The binder covers a largely helical surface of a bacterial 2-oxo-4-hydroxy-4-carboxy-5-ureidoimidazoline decarboxylase, where a patch of leucines lies beside an N-terminal loop and is bordered by charged side chains. It is a 94-residue minibinder that meets this surface with its second and third helices.

Target sequence: MQTMTAPMIAPLRLEDVNALSERAFVELLGEVFEHSPWVASRAFAARPFADISALHTAMVHEMQRANQAEKLALLCAHPELAGKAAQRGELTSASTQEQSRAGLNALNPQEMQRITDLNTAYRARHGFPFIVCVGQHTKDSIFSVFAQRVANAPAQEQVEALSQVTAIALLRLNKLISH

Starting binder: GLTRRERRRIVRRGKRLLRKLRKVFPELTRDSQHLYRILQRAVELVENNPATDDEMENVDYFTKVLTRSVRRDQREARRRFRAGLGPAPPLLVL

Here is the predicted structure of the unmutated complex.
Amino acid sequence: MQTMTAPMIAPLRLEDVNALSERAFVELLGEVFEHSPWVASRAFAARPFADISALHTAMVHEMQRANQAEKLALLCAHPELAGKAAQRGELTSASTQEQSRAGLNALNPQEMQRITDLNTAYRARHGFPFIVCVGQHTKDSIFSVFAQRVANAPAQEQVEALSQVTAIALLRLNKLISH
Amino acid sequence: GLTRRERRRIVRRGKRLLRKLRKVFPELTRDSQHLYRILQRAVELVENNPATDDEMENVDYFTKVLTRSVRRDQREARRRFRAGLGPAPPLLVL
């Protein structure tokens, strides 16, 4: 019995992933890349996966080889930090918990104004919402890195944003799948 | 993090879905049967030990995934039944 052999943090095993139909695979893993199930759909052909790293690499490969319109759609599918969607409770459960862990659900008025200004400036310069893997940040470090990344050259920032997407995807996979 | 009330709601929803589907388990598609077992494991993890927010979020996530899978299967079975290509699906209220 899988549940009796070791402490399990996650209910999905890699052997389950390798045995799933394409439909079930995409249903389970399609949101690993925010609202972009085509990443999982395209990665399905690379099964069987030897480990979570191989699964992640296959998904990242499909994201990286996608055309510019698809990459932009992926970036634009992400919610703004502390944006209107977050304030209205319209985020996915994963996005909600990620922002709450960083303290972004309880900003004071000055902090809310600052993040609104940063979100506006970031979108105006780069054409997509600011994306950061919040699990390794404090509220203060998020404001600092946000300001730095607003100033990046747009091409540099797209590379950085996609890097953050791949980091978020790995965290989501490790949360869902046991070793 | 998750409140005590939110945690209770998550577990209640997951267990309720499992109870409803247990009654018709052999009639579920292979995919939905597989997802059922994954949700069952997720619920067992949070009932047998103090649960982290991540473990609770997994119960919520797999509950939604299984719900979507069963609803899709029901729609497809109804379409096939109307076309004369398969049996009427079991009646389920999710």

Nothing here is measured: the structures are models, and every verdict on binding is a prediction drawn from them. Each step mutates the incumbent, the best binder so far, and is compared with it.

## Step 1: Position 34

The first mutation is histidine 34 to arginine, in helix 2. The histidine hydrogen-bonds to target Asp16 and rests against Leu20. The change is predicted to be harmless but brings no gain, so the incumbent stays. Arginine gives up Asp16 and lies along target Ala19 and Leu20, apparently an even trade.

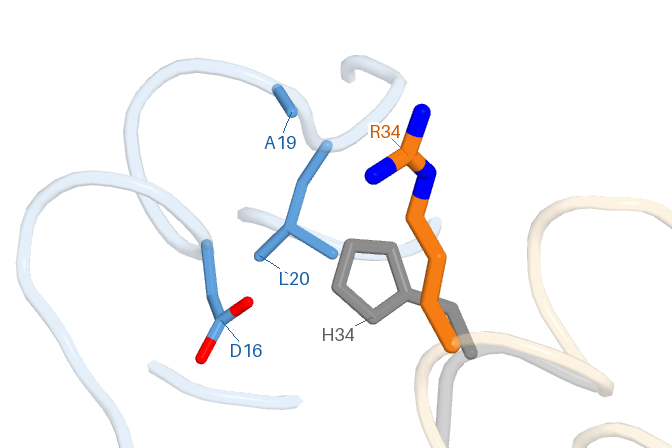
Histidine 34 to arginine, with the old side chain gray, the new one orange, and target Asp16, Ala19 and Leu20 blue. The close-ups each come from a single predicted structure, whose polar contacts are dashed; the discussion ignores those that don't recur across predictions.

## Step 2: Positions 34, 38 and 55

Histidine 34 to tyrosine comes with isoleucine 38 to phenylalanine and glutamate 55 to tyrosine. Beforehand, His34 meets target Asp16 and Leu20, Ile38 sits on target Pro11 and Leu12, and Glu55, in helix 3, grazes target Ile9.

The variant ties with the incumbent in silico and is set aside. Phe38 reaches target Leu12, Asp16, Leu20 and Leu28, and Tyr55 bonds to the target's Ile9 backbone. Hydrogen bonds lost at binder positions 34 and 64 may offset these gains.

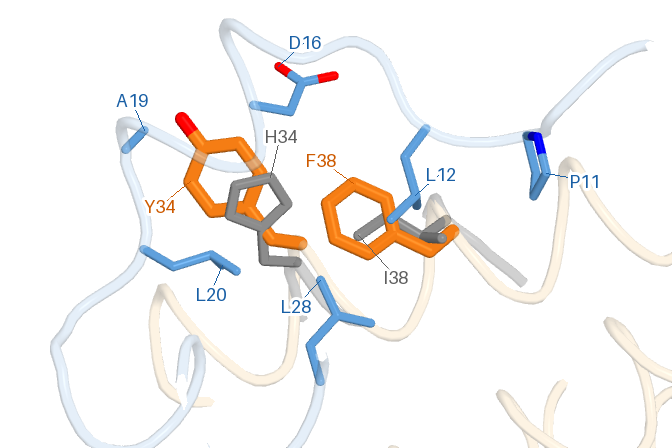
Isoleucine 38 to phenylalanine and histidine 34 to tyrosine, near target Leu12, Asp16, Leu20 and Leu28.

## Step 3: Position 44

Glutamate 44 to glutamine removes a charge from a helix 2 residue with no lasting target contact. Predicted binding is essentially unchanged, and the mutation is not kept. Glutamine finds no partner either, which probably explains the indifference.

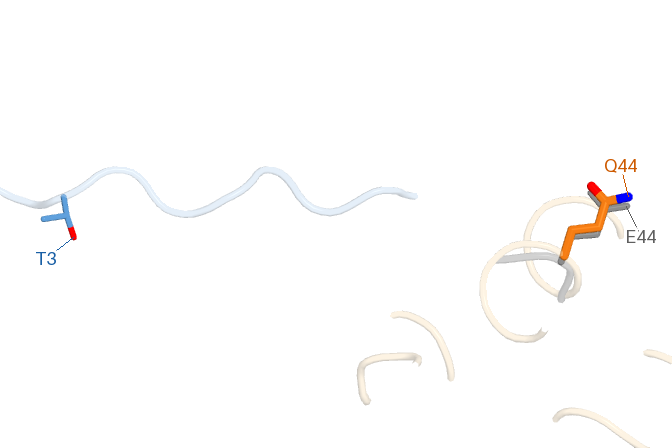
Glutamate 44 to glutamine, shown with target Thr3.

## Step 4: Position 31

Aspartate 31 to tyrosine replaces a helix 2 residue that hydrogen-bonds to target Ser21 and touches Ala24. The variant severely underperforms in silico and is dropped. It has no reliably modeled placement, so its contacts are unknown. A bulky ring may not fit where the short carboxylate meets the serine.

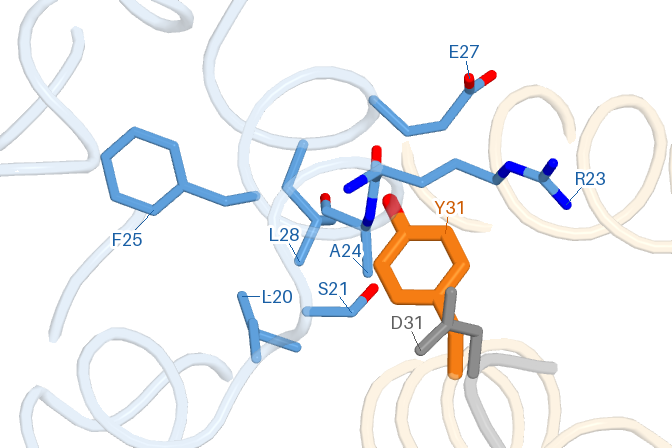
Aspartate 31 to tyrosine, overlaid on the incumbent's pose near target Ser21 and Ala24.

## Step 5: Position 38

Isoleucine 38 to histidine alters the side chain lying on target Pro11 and Leu12. This is predicted to be very harmful, and the incumbent stands. The modeled complex is too uncertain to read, but a polar ring plausibly suits this greasy patch poorly. Size alone is an unlikely cause, since phenylalanine is tolerated in step 2.

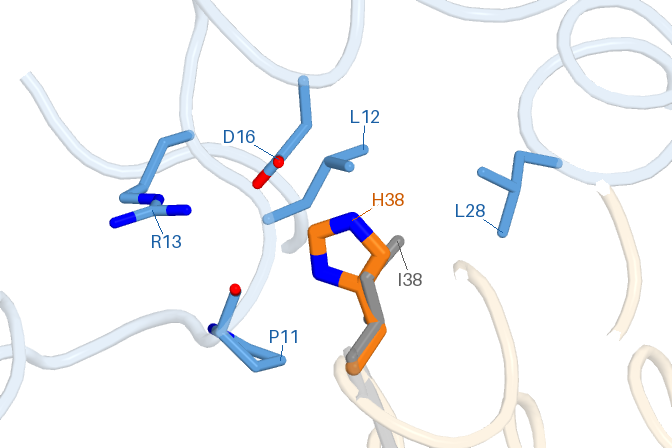
Isoleucine 38 to histidine, overlaid on the incumbent's pose beside target Pro11 and Leu12.

## Step 6: Positions 64 and 68

Helix 3 receives lysine 64 to aspartate and arginine 68 to asparagine. The lysine hydrogen-bonds to target Ser93, and the arginine forms a salt bridge with target Glu27.

The pair outperforms the incumbent in silico, and both mutations are carried forward. Neither new residue holds a steady contact, although binder Arg41 gains target Ile9 and the Ala10 backbone. The local contacts do not explain the gain. Reduced charge repulsion within this very basic binder is one possibility.

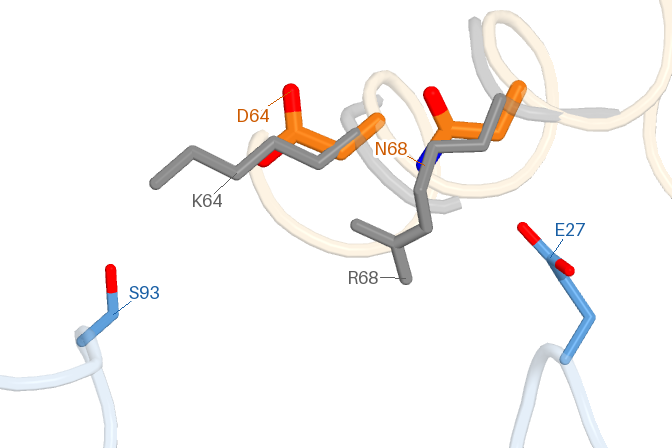
Arginine 68 to asparagine and lysine 64 to aspartate, with target Glu27 and Ser93.

## Step 7: Positions 31, 45 and 65

This step combines aspartate 31 to arginine, leucine 45 to isoleucine and valine 65 to leucine. Asp31 bonds to target Ser21, Leu45 touches target Pro11, and Val65 lies against target Glu27 and Leu28.

Predicted binding falls sharply, and the set is discarded. No dependable pose emerges. Losing Asp31 is a reasonable suspect given step 4, though the other mutations may contribute.

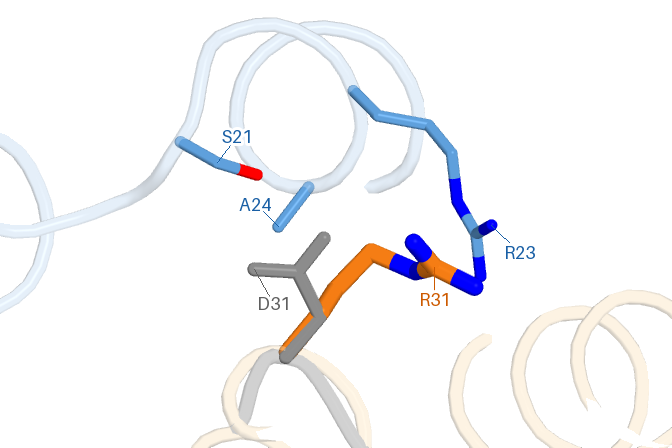
Aspartate 31 to arginine, overlaid on the incumbent's pose near target Ser21, Arg23 and Ala24.

## Step 8: Position 57

Glutamate 57 to methionine changes a helix 3 residue that hydrogen-bonds to target Gln97 and pairs with Lys175. The computed result is a draw, so glutamate remains. Methionine touches target Ser93 instead, suggesting that those polar links add little net benefit, perhaps because water competes for them.

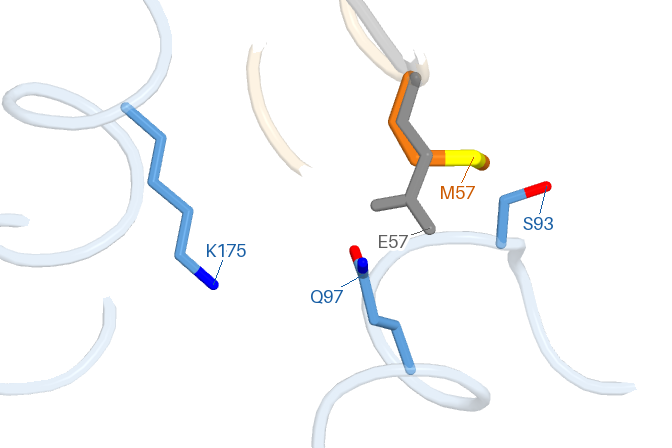
Glutamate 57 to methionine, with target Ser93, Gln97 and Lys175.

## Step 9: Position 61

Tyrosine 61 to histidine shrinks a helix 3 ring that contacts target Leu28 and Leu176 and bonds to the backbone of Glu27 and Leu28. The mutation is predicted to be helpful and joins the incumbent. Histidine retains both leucine contacts and the Leu28 backbone bond. The smaller ring may do the same job with less crowding, though the contacts alone do not establish this.

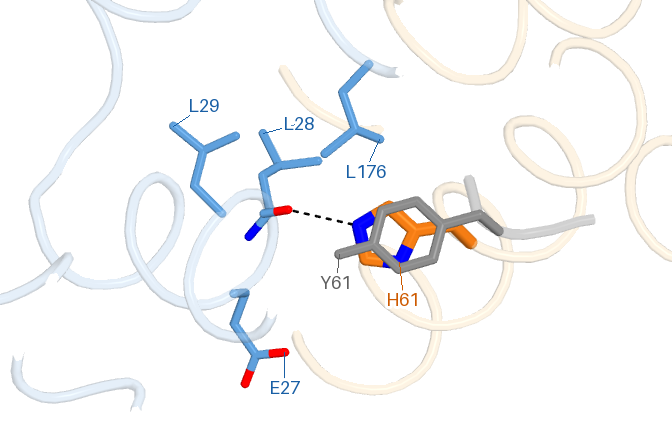
Tyrosine 61 to histidine, among target Glu27, Leu28 and Leu176.

## Step 10: Positions 50 and 55

Proline 50 to phenylalanine, in a binder loop, accompanies glutamate 55 to isoleucine. Both original residues only brush target Met8. The pair is predicted to be harmless, without improving enough to be kept. Both new side chains settle on target Ile9, so extra hydrophobic contact at this edge seems to be worth little.

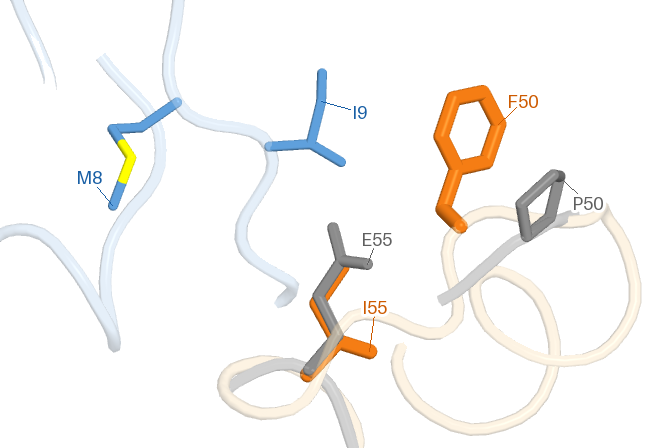
Proline 50 to phenylalanine and glutamate 55 to isoleucine, beside target Met8 and Ile9.

## Step 11: Position 62

Phenylalanine 62 to arginine replaces the helix 3 ring resting on target Leu12 and Leu28. The variant underperforms by a wide margin in silico and is rejected. Arginine still touches target Leu12 and bonds to the Leu176 backbone, but loses Leu28, while binder His34 loses its bond to target Asp16. Burying a charge among leucines probably costs more than the new bond repays.

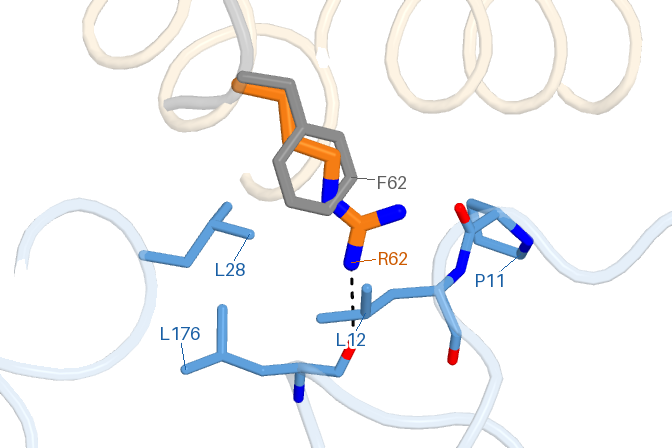
Phenylalanine 62 to arginine, with target Leu12, Leu28 and Leu176.

## Step 12: Positions 41, 65 and 68

The mutations are arginine 41 to phenylalanine, valine 65 to tryptophan and asparagine 68 to serine. Arg41 forms a salt bridge with target Asp16 and bonds to the Pro11 backbone. Val65 meets target Glu27 and Leu28, and Asn68 skims that same glutamate.

Together they are predicted to be very harmful, leaving the incumbent in place. The variant cannot be positioned with confidence. Loss of the arginine's polar links or crowding by tryptophan could each be responsible.

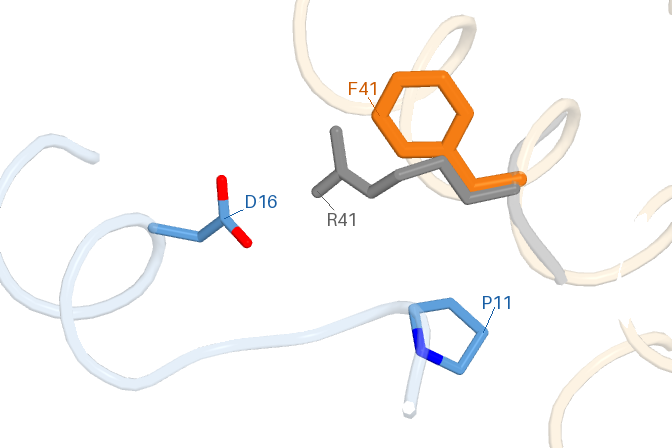
Arginine 41 to phenylalanine, overlaid on the incumbent's pose by target Pro11 and Asp16.

## Step 13: Positions 54, 58 and 61

Aspartate 54 to tyrosine and asparagine 58 to glutamate come with the reversal of histidine 61 to tyrosine. Asp54 pairs with target Arg101, Asn58 bonds to the target's Lys175 backbone, and His61 contacts target Leu28 and Leu176.

In silico the variant falls far behind and is not retained. Its contacts cannot be assigned reliably. Tyrosine 61 is accommodated in earlier designs, so disruption at 54 or 58 seems the likelier source of so large a loss.

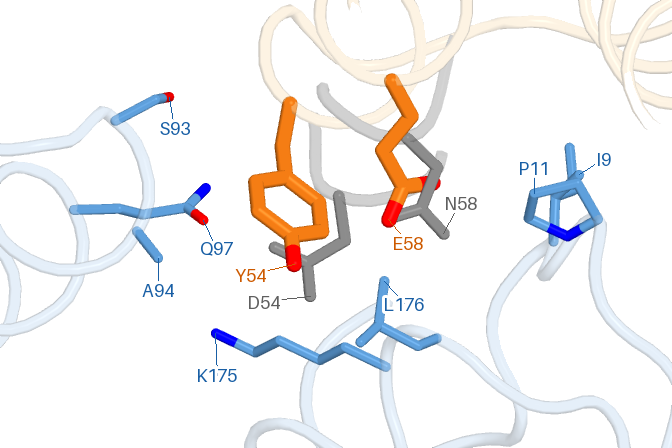
Aspartate 54 to tyrosine and asparagine 58 to glutamate, near target Gln97, Lys175 and Leu176.

## Step 14: Positions 61 and 73

Histidine 61 to asparagine is paired with aspartate 73 to glutamate. The histidine spans target Leu28 and Leu176, while the aspartate hardly reaches target Arg23. This variant underperforms in silico, and the incumbent holds. Neither replacement keeps a steady contact. Asparagine is probably too short to replace the ring, although its effect is not isolated.

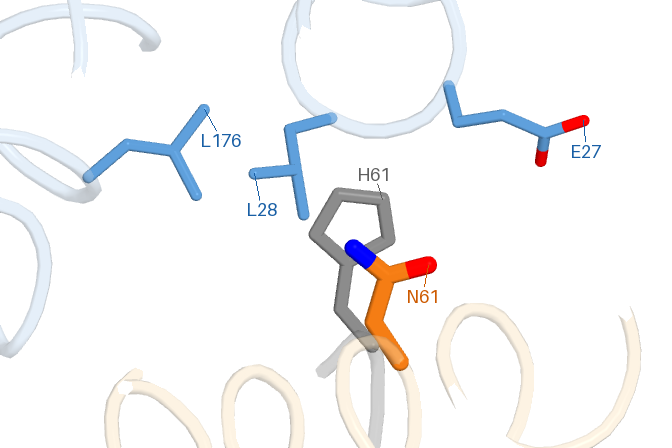
Histidine 61 to asparagine, with target Glu27, Leu28 and Leu176.

## Step 15: Positions 34, 45 and 69

Histidine 34 to arginine returns, alongside leucine 45 to tyrosine and serine 69 to valine. His34 meets target Asp16 and Leu20, Leu45 covers target Met8, Ile9 and Pro11, and Ser69, in helix 3, has no stable target partner.

The trio is predicted to be helpful and becomes the incumbent. Arg34 lies on target Ala19 and Leu20, Tyr45 only grazes the target's loop, and Val69 gains target Ala24 and Glu27. Binder Asp31 adds a bond to the target's Ser21 backbone. Valine may fill an unused space, but no single mutation can take the credit.

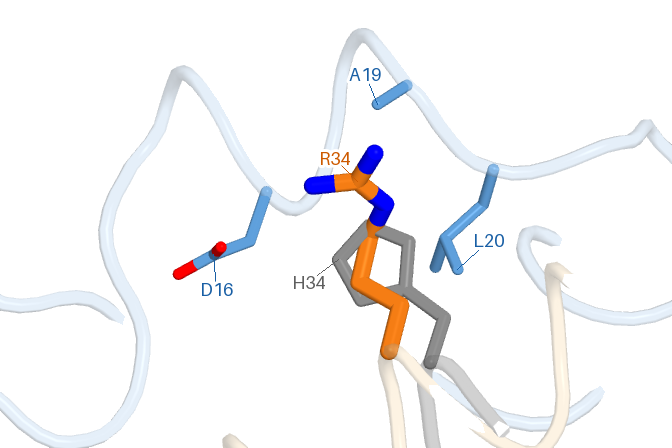
Histidine 34 to arginine, beside target Asp16, Ala19 and Leu20.

## What the target favors

The best design comes from step 15 and far outperforms the start in silico. It carries Arg34, Tyr45, His61, Asp64, Asn68 and Val69.

Final binder: GLTRRERRRIVRRGKRLLRKLRKVFPELTRDSQRLYRILQRAVEYVENNPATDDEMENVDHFTDVLTNVVRRDQREARRRFRAGLGPAPPLLVL

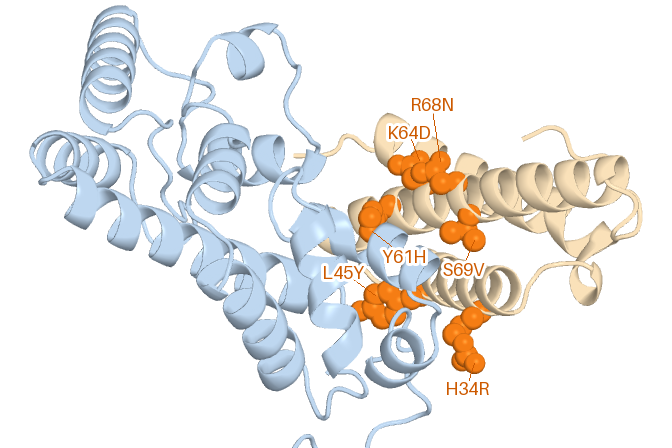
The final complex, with the target pale blue, the binder pale orange and side chains that differ from the start as orange spheres.

The predictions favor a hydrophobic center, with binder Ile38, Phe62 and Val65 covering target Leu12 and Leu28. Beside it, binder position 61 does best with a compact ring that can hydrogen-bond to the target backbone. Around this center, the favored designs keep polar anchors: Asp31 to target Ser21, Arg41 to target Asp16, Asp54 to target Arg101 and Asn58 to the target's Lys175 backbone. Of these anchors, only Asp31 is tested alone.

Grouped mutations also favor valine at binder position 69 and removal of the positive charges at 64 and 68, while positions 34, 44, 50, 55 and 57 appear tolerant. The predictions argue against polar or charged residues at 38 and 62, bulky ones at 31, and probably the loss of the ring at 61.